# Fitting a nanobody to the strands and loops of a bacterial cupin

How do you grip a surface that mixes greasy aromatic rings, acidic side chains and exposed backbone? The rings call for nonpolar cover, while the acids and backbone need water or well-placed polar partners. That was the problem posed to a nanobody by this site on a bacterial cupin type-2 domain-containing protein. Every structure and binding outcome here was computed, and none was measured.

The target: MDVVDVFEHRGEFFTVLQETTRSQTAVMTIAPGADAGPEERHEADQIIYVVEGEAAVRVGEKEHRARAGSLVTIAAGTRHHVRNTGRTPLFFVTVYAPPEY

The starting nanobody: QVQLVESGGGLVQPGGSLRLSCVASGFTISEYSIVILGWFRQAPGKEREGLSLIIIGRRETTSYSDSVKGRFTISRDNAKNTVYLQMNSLKPEDTAVYYCVAGLSLRGSSSRYWGQGTQVTVSS

Predicted starting complex, target first:
């Protein structure tokens, strides 16, 4: 689908929404006191847009704080980790270029 | 209905080993575009952390948190619908409840399932 309402997917686990040969969009919700899973590295570039909540996002060796409205870029091959540092659900959109999943 | 049943937890001395198992039922991997299988843990007073995942999508990949990399190994047996976590060189810091997780995704939706957890205690 060309247009998707991400708010229909609030609370879902990792969910791929859209894909072309060049990019892939997804959403994820992470509960307070949890992380998105173990440290990862992707063959794709990844962009994270925080829609709601607060996160600590480690990119390489540097940890960054991200809140609603933050964009985070993670270059291909860079280890990273996302955790919810707030008291409410962390909801974010992510884009992989090219598709990762 | 999807079920995840963990086993293999218990008390072990530092330096010891345990093998956790998670028997999964109620789904067929090929019916989903992305399947995520793996293990999280939560110790008292700590955040829940992802330890290791197998992600089955356009390819199969495996990841490990830095805290367990080199000591823990995730594997699966498709014929038994079982995911394993081999835990070696255990430390007191590994004391936690260990949870099996399954994420089952179709285009435009997903569901997440947790086991009830199994306690692992590493104590001298």
């Amino acid at each position: 689908m060309d247009v998707v309402d991400v708010f229909e997917h609030r609370g879902e686990f990792f969910t791929v929404l859209q894909e072309t040969t060049r990019s892939q969009t997804a959403v994820m919700t992470i509960a307070p006191g949890a992380d998105a899973g173990p440290e990862e590295r992707h063959e794709a570039d990844q962009i994270i847009y925080v829609v709601e909540g607060e996160a600590a996002v480690r990119v390489g060796e540097k940890e960054h704080r991200a809140r609603a409205g933050s964009l985070v870029t993670i270059a291909a091959g860079t280890r990273h980790h996302v955790r919810n540092t707030g008291r409410t659900p962390l909801f974010f959109v992510t884009v992989y270029a090219p598709p990762e999943y | 209905q999807v079920q995840l049943v963990e086993s293999g937890g218990g008390l072990v001395q530092p330096g010891g080993s345990l093998r956790l198992s998670c028997v999964a039922s109620g789904f067929t991997i090929s019916e989903y575009s992305i399947v995520i299988l793996g293990w999280f843990r939560q110790a008292p007073g700590k955040e829940r952390e992802g330890l290791s995942l197998i992600i089955i999508g356009r390819r199969e990949t495996t990841s490990y948190s830095d805290s367990v990399k080199g000591r823990f190994t995730i594997s699966r047996d498709n014929a038994k619908n079982t995911v394993y976590l081999q835990m070696n060189s255990l430390k007191p810091e590994d004391t936690a409840v260990y949870y099996c997780v399954a994420g089952l995704s179709l285009r435009g939706s997903s569901s997440r399932y947790w086991g009830q957890g199994t306690q692992v205690t590493v104590s001298s």

Numbering runs sequentially along each chain, without an antibody scheme. Initially, the binder's CDR1 and CDR3 lay against target F13 to V16, CDR2 reached target E100 and Y101, and the framework met the target loop from G33 to E39.

## Trial 1: R58K+S110A

With R58K+S110A, predicted association was strongly disfavored relative to the start. Binder R58 had formed a salt bridge with target E19 and rested against E100 and Y101, while binder S110 had hydrogen-bonded to target T15 and the F13 backbone. The variant could not be placed reliably, and neither swap could be singled out.

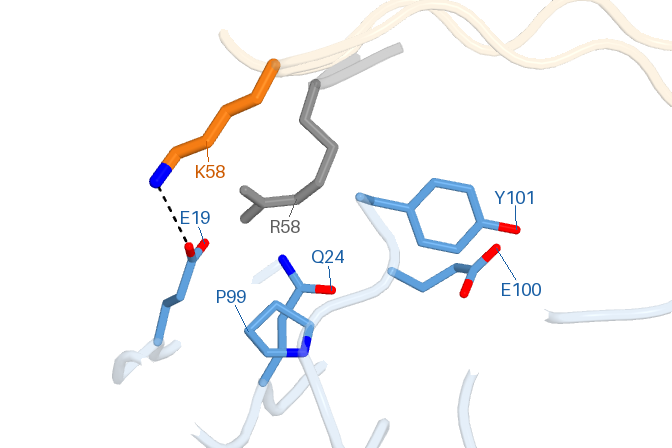
R58K is shown near target E19, E100 and Y101, with the old side chain gray, the new one orange and target residues blue. In every panel, a dashed line is a polar contact in that particular model; a bond that most other predictions lack is treated as absent in the text.

## Trial 2: S109K

S109K was flagged as raising predicted affinity and became the current lead. Serine and lysine alike only grazed target E12 and T15, although neighboring binder S110 gained a backbone hydrogen bond to E12. A positive charge may have suited this acidic neighborhood, but no salt bridge appeared.

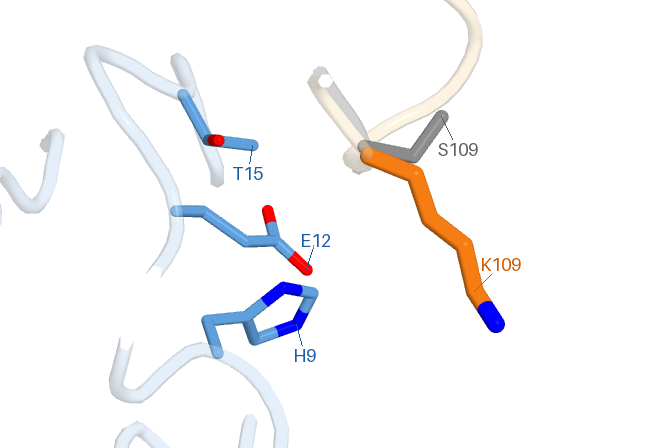
S109K is shown beside target H9, E12 and T15.

## Trial 3: G108Y+S110P

G108Y+S110P was predicted to be sharply affinity-lowering. Binder G108 and S110 had used their backbones to bond with target H9 and E12, respectively, and the variant had no dependable placement. Proline lacks a backbone NH and tyrosine needs room, so either could have disturbed CDR3.

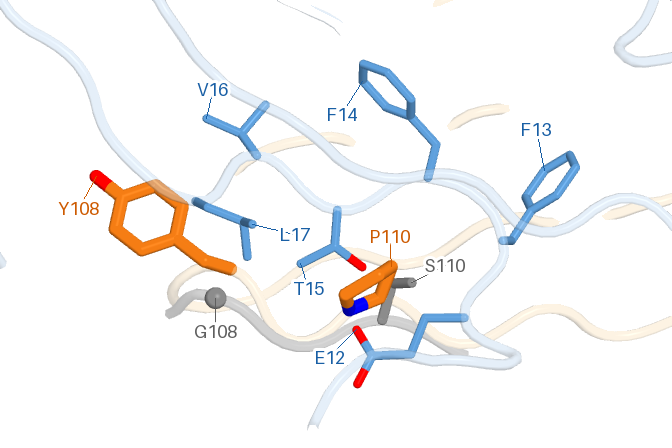
G108Y+S110P is laid onto the earlier pose, along target E12 to L17.

## Trial 4: I34T+K109S

Honestly, I34T+K109S looked like a big step backward in the predictions. I34, in CDR1, had nestled against target F14, V16 and Y101, and no convincing complex emerged afterward. Threonine may have been too polar for that patch, but the helpful lysine was removed too.

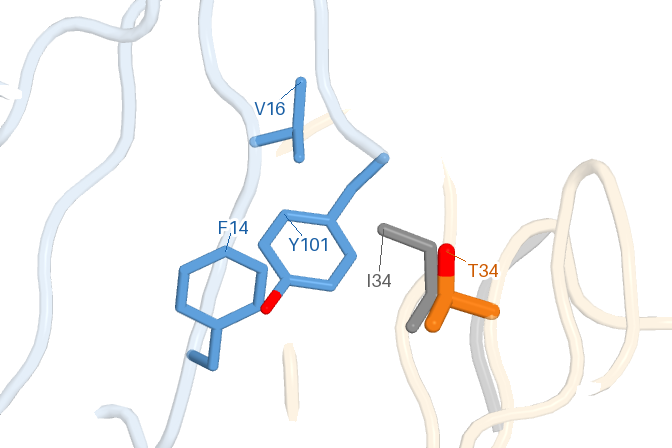
I34T is overlaid on the earlier pose, near target F14, V16 and Y101.

## Trial 5: R58K+S105D

Under R58K+S105D, modelled affinity fell steeply. Binder R58 had paired with target E19, and binder S105 had hydrogen-bonded to the target's F14 backbone. The new arrangement was too uncertain to show what became of either contact.

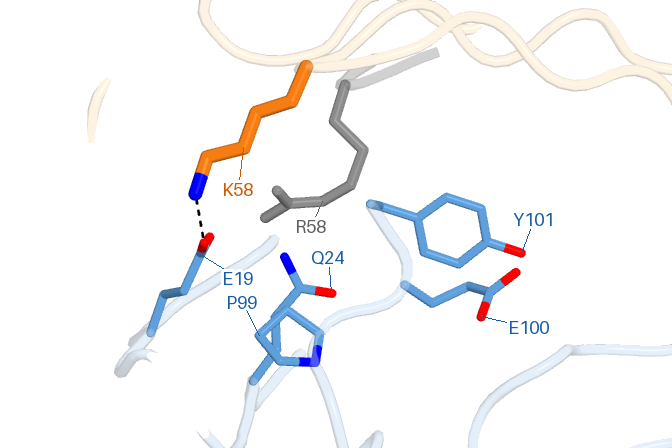
R58K is shown among target E19, Q24, E100 and Y101.

## Trial 6: R107L+K109S

The predictions classed R107L+K109S as strongly affinity-reducing. Binder R107 had lacked a steady partner, whereas leucine leaned on target V16 and L17, and binder G108 gained a backbone bond with V16. Meanwhile, binder R58 slipped off target E100 and binder S110 lost its bond to E12. The new nonpolar contact apparently did not repay those losses or the removal of two positive charges.

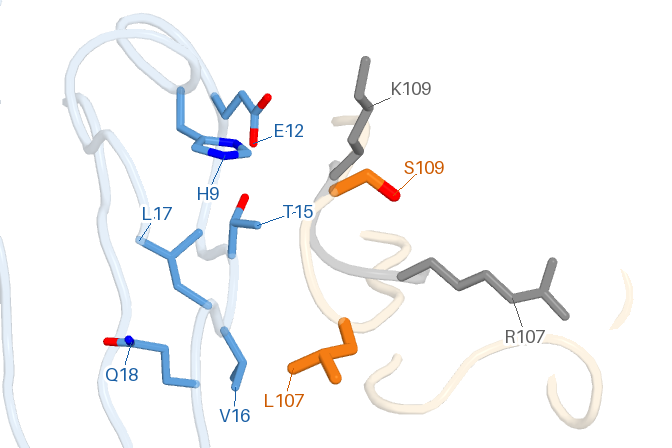
R107L+K109S is shown with target E12, T15, V16 and L17.

## Trial 7: G108N

With G108N, predicted association was on par with the current lead, which kept its glycine. Asparagine preserved the hydrogen bond to target H9, plausibly because that bond came from the binder's backbone.

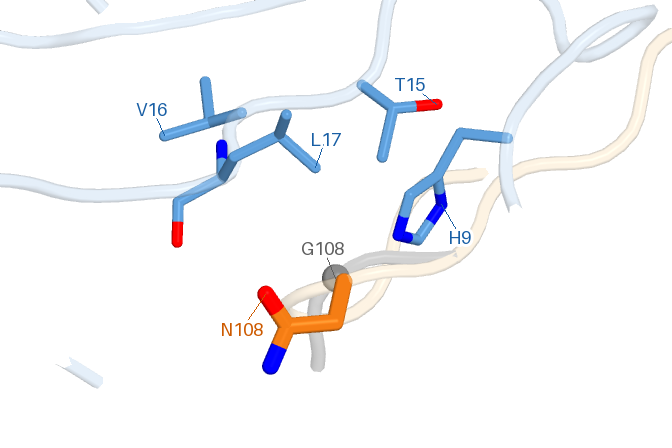
G108N is shown near target H9, T15 and V16.

## Trial 8: I34K+R58K

I34K+R58K was flagged for a large drop in predicted affinity. Binder I34 had covered target F14, V16 and Y101, with binder R58 also against Y101, and the variant found no trustworthy fit. Burying a charge in a greasy patch is costly, which made K34 a reasonable but unproven suspect.

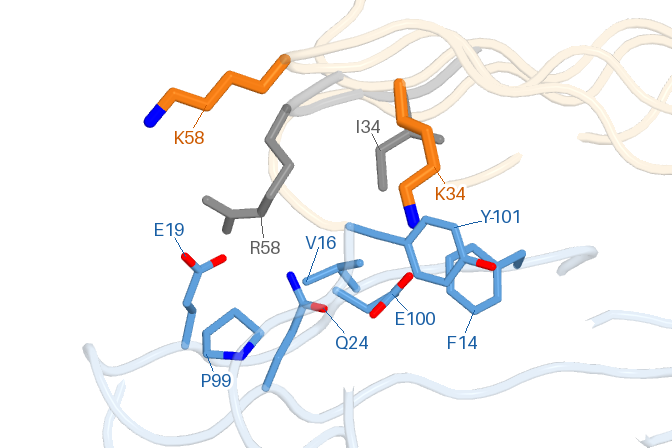
I34K+R58K is laid onto the earlier pose, beside target F14, V16, E19 and Y101.

## Trial 9: S105D

S105D alone was computed to be severely affinity-lowering. This CDR3 position traded its hydrogen bond with the target's F14 backbone for contact with T15, and binder R58 lost touch with target E100. Aspartate's side chain normally cannot donate a hydrogen bond, and its charge may have been unwelcome near backbone carbonyls.

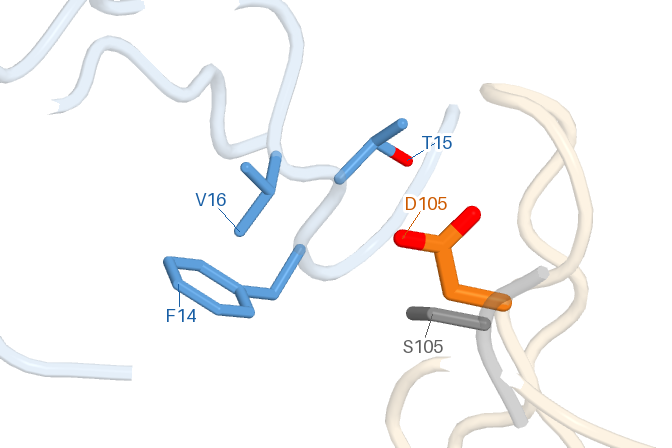
S105D is shown against target F14, T15 and V16.

## Trial 10: R58K+S110A

Frankly, R58K+S110A, now tried with K109 present, again looked like a major predicted setback. In the current lead, binder S110 had bonded to target E12, F13 and T15, and binder R58 to E19. No reliable complex emerged, and losing the serine hydroxyl was one possible cause.

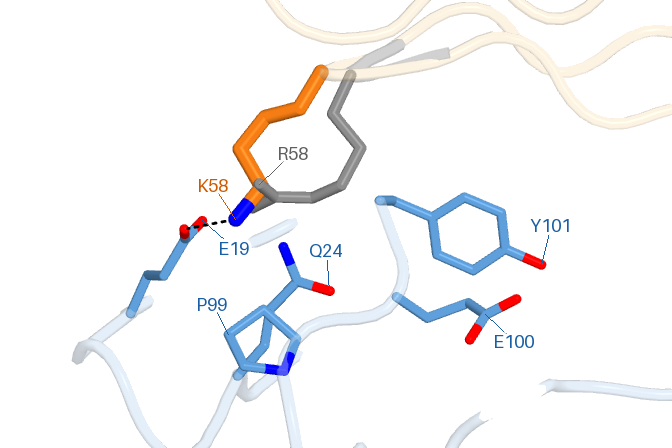
R58K is shown with target E19, P99, E100 and Y101.

## Trial 11: R59E+R112F

Under R59E+R112F, predicted affinity moved upward, and both swaps joined K109 in the current lead. In CDR2, R59 had formed salt bridges with target E43 and E100, while glutamate held no lasting contact. In CDR3, F112 gave up arginine's bond to the target's T29 backbone but stayed against F13, which binder F40 now touched as well. Aromatic packing may have outweighed the lost polar contacts, though the swaps were not separated.

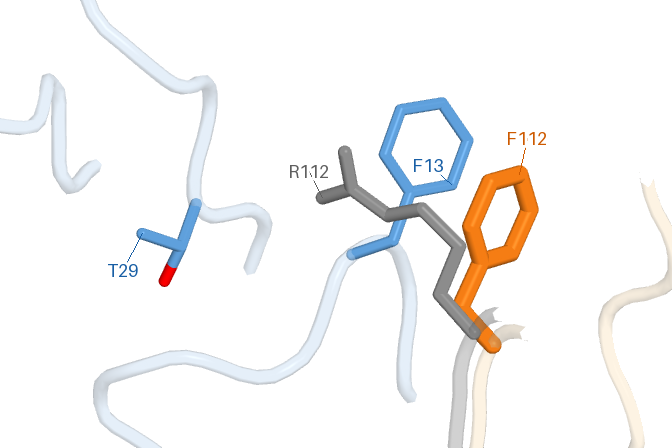
R112F is shown beside target F13 and T29.

## Trial 12: I55F

I55F was classed as greatly reducing predicted affinity. I55, in CDR2, had rested on target Y101, and the variant could not be positioned with confidence. The larger, rigid ring probably did not fit the space that isoleucine had filled.

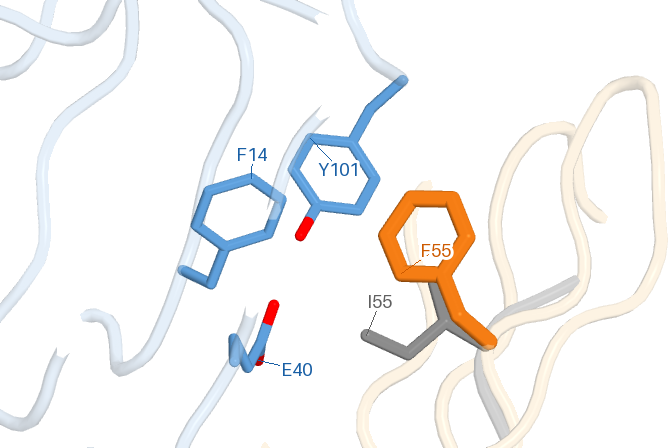
I55F is overlaid on the earlier pose, near target F14, E40 and Y101.

## Trial 13: E59R+S105Q

With E59R+S105Q, predicted association was favored over the current lead, and both swaps were carried forward. Restored binder R59 formed a salt bridge with target E100 and bonded to its backbone. Binder S105 had by then only brushed target F14, whereas glutamine lay along T15 and V16 and hydrogen-bonded to the V16 backbone. Binder K109 also settled against target H9. A longer, neutral side chain seemed to suit this strand, although either swap could have contributed.

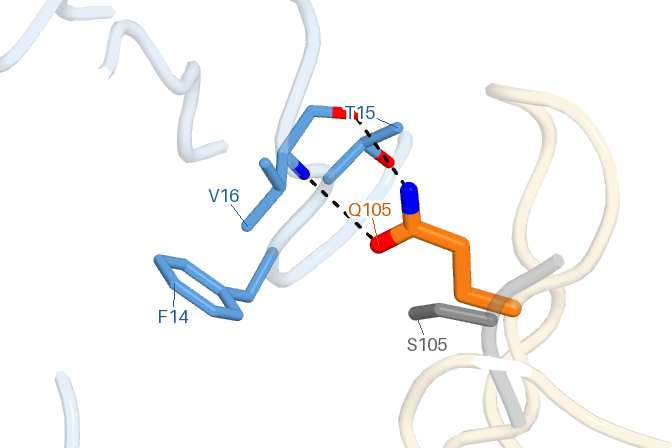
S105Q is shown along target F14, T15 and V16.

## Trial 14: S110R

S110R was flagged for a steep fall in computed affinity. Binder S110 had been bonding to target T15 and the F14 backbone, and the arginine variant yielded no credible placement. Such a close polar contact probably left little room for a long side chain.

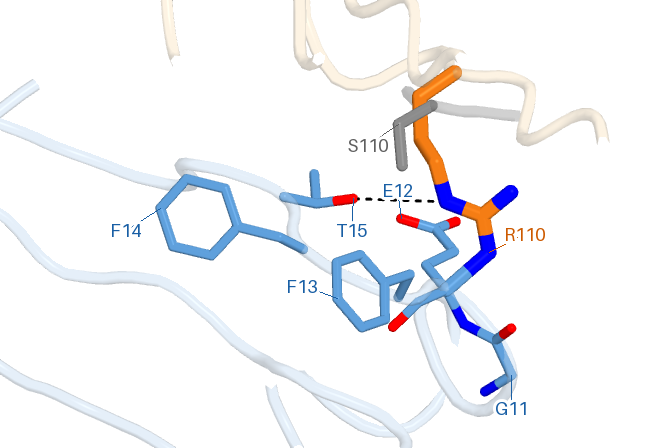
S110R is shown beside target G11 to T15.

## Trial 15: R59Y

R59Y was predicted to be affinity-preserving and was not adopted. Tyrosine merely skimmed target E100, giving up arginine's salt bridge and hydrogen bond, and binder K109 left target H9. Those contacts therefore seemed to add little net benefit.

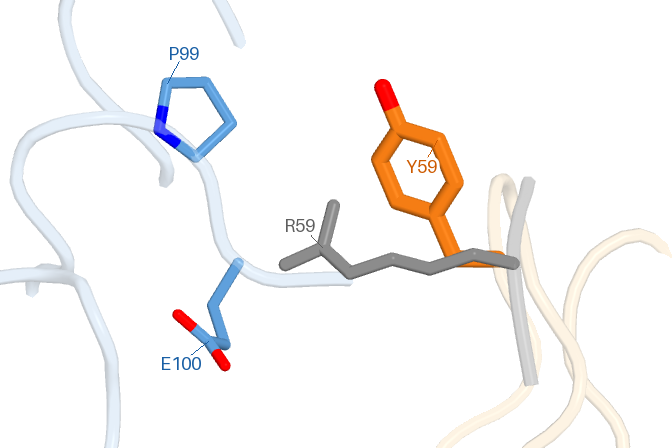
R59Y is shown near target P99 and E100.

## Trial 16: R58K+Q105M

Honestly, R58K+Q105M looked far worse in the predictions. Binder K58 kept the bridge to target E19 and, like binder I34, gained contact with Y101. M105 still lay on target T15 and V16 but lacked the backbone hydrogen bond. Binder I36 and F40 also came away from target F13, and K109 from H9. Methionine's length may have been no substitute for glutamine's amide.

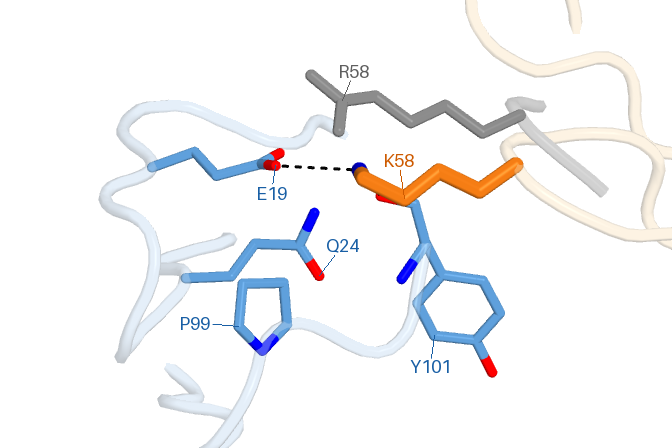
R58K is shown with target E19, Q24, P99 and Y101.

## Trial 17: Q105W+S110T

Under Q105W+S110T, expected affinity dropped sharply. Binder Q105 and S110 had together hydrogen-bonded along target F14 to V16, and the variant's position was left unresolved. A bulky indole, an extra methyl group or both may have crowded that strand.

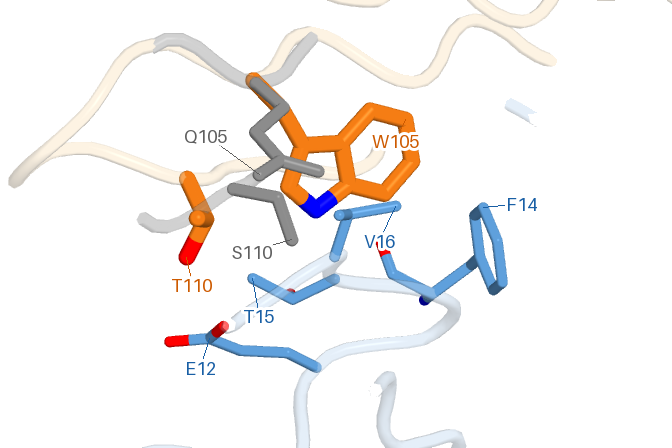
Q105W+S110T is laid onto the earlier pose, by target E12, F14, T15 and V16.

## Trial 18: R58K

The predictions classed R58K alone as affinity-neutral, and the current lead stayed. Lysine kept the salt bridge to target E19, so either positive residue appeared adequate. This pointed to Q105M in trial 16 and, less directly, to the partner swaps in earlier R58K pairs, which were made on different backgrounds.

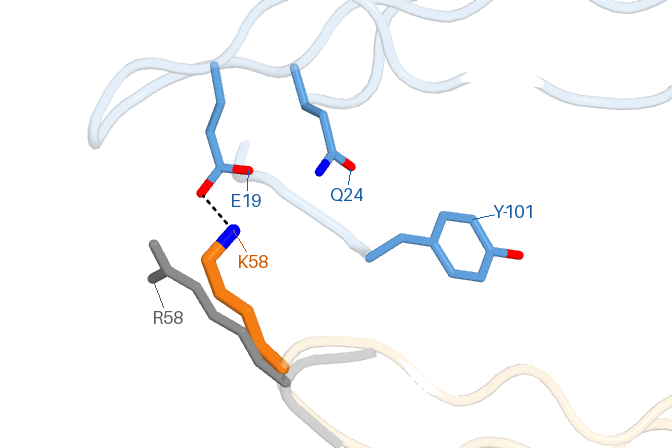
R58K is shown near target E19, Q24 and Y101.

## What the predictions favored

The best design came from trial 13. It carried S105Q+S109K+R112F and was predicted to bind far better than the start, with a confidently modelled interface.

Its sequence: QVQLVESGGGLVQPGGSLRLSCVASGFTISEYSIVILGWFRQAPGKEREGLSLIIIGRRETTSYSDSVKGRFTISRDNAKNTVYLQMNSLKPEDTAVYYCVAGLQLRGKSSFYWGQGTQVTVSS

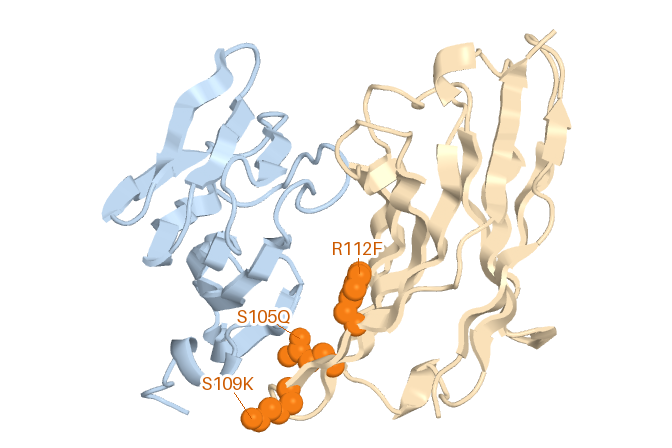
The whole final complex is shown with the target pale blue, the binder pale orange and the side chains of S105Q+S109K+R112F as orange spheres.

So what did this target want? Along its F14 to V16 strand, the predictions favored neutral hydrogen-bonding partners: glutamine at binder position 105 and a small serine at 110, with lysine nearby at 109. They favored nonpolar cover elsewhere, with binder I36, F40 and F112 around target F13, I34 on V16, and I55 on Y101. Either arginine or lysine at binder 58 served target E19, while binder 59 tolerated tyrosine and 108 tolerated asparagine. Framework residues E47, R48, G50 and D66 held the target's G33 to E39 loop, R79 and R83, but were never varied.

The clearest things to avoid were an acid at binder 105, arginine at 110 and phenylalanine at 55. Paired swaps also cautioned against polar residues at 34, methionine or tryptophan at 105, and other replacements for S110.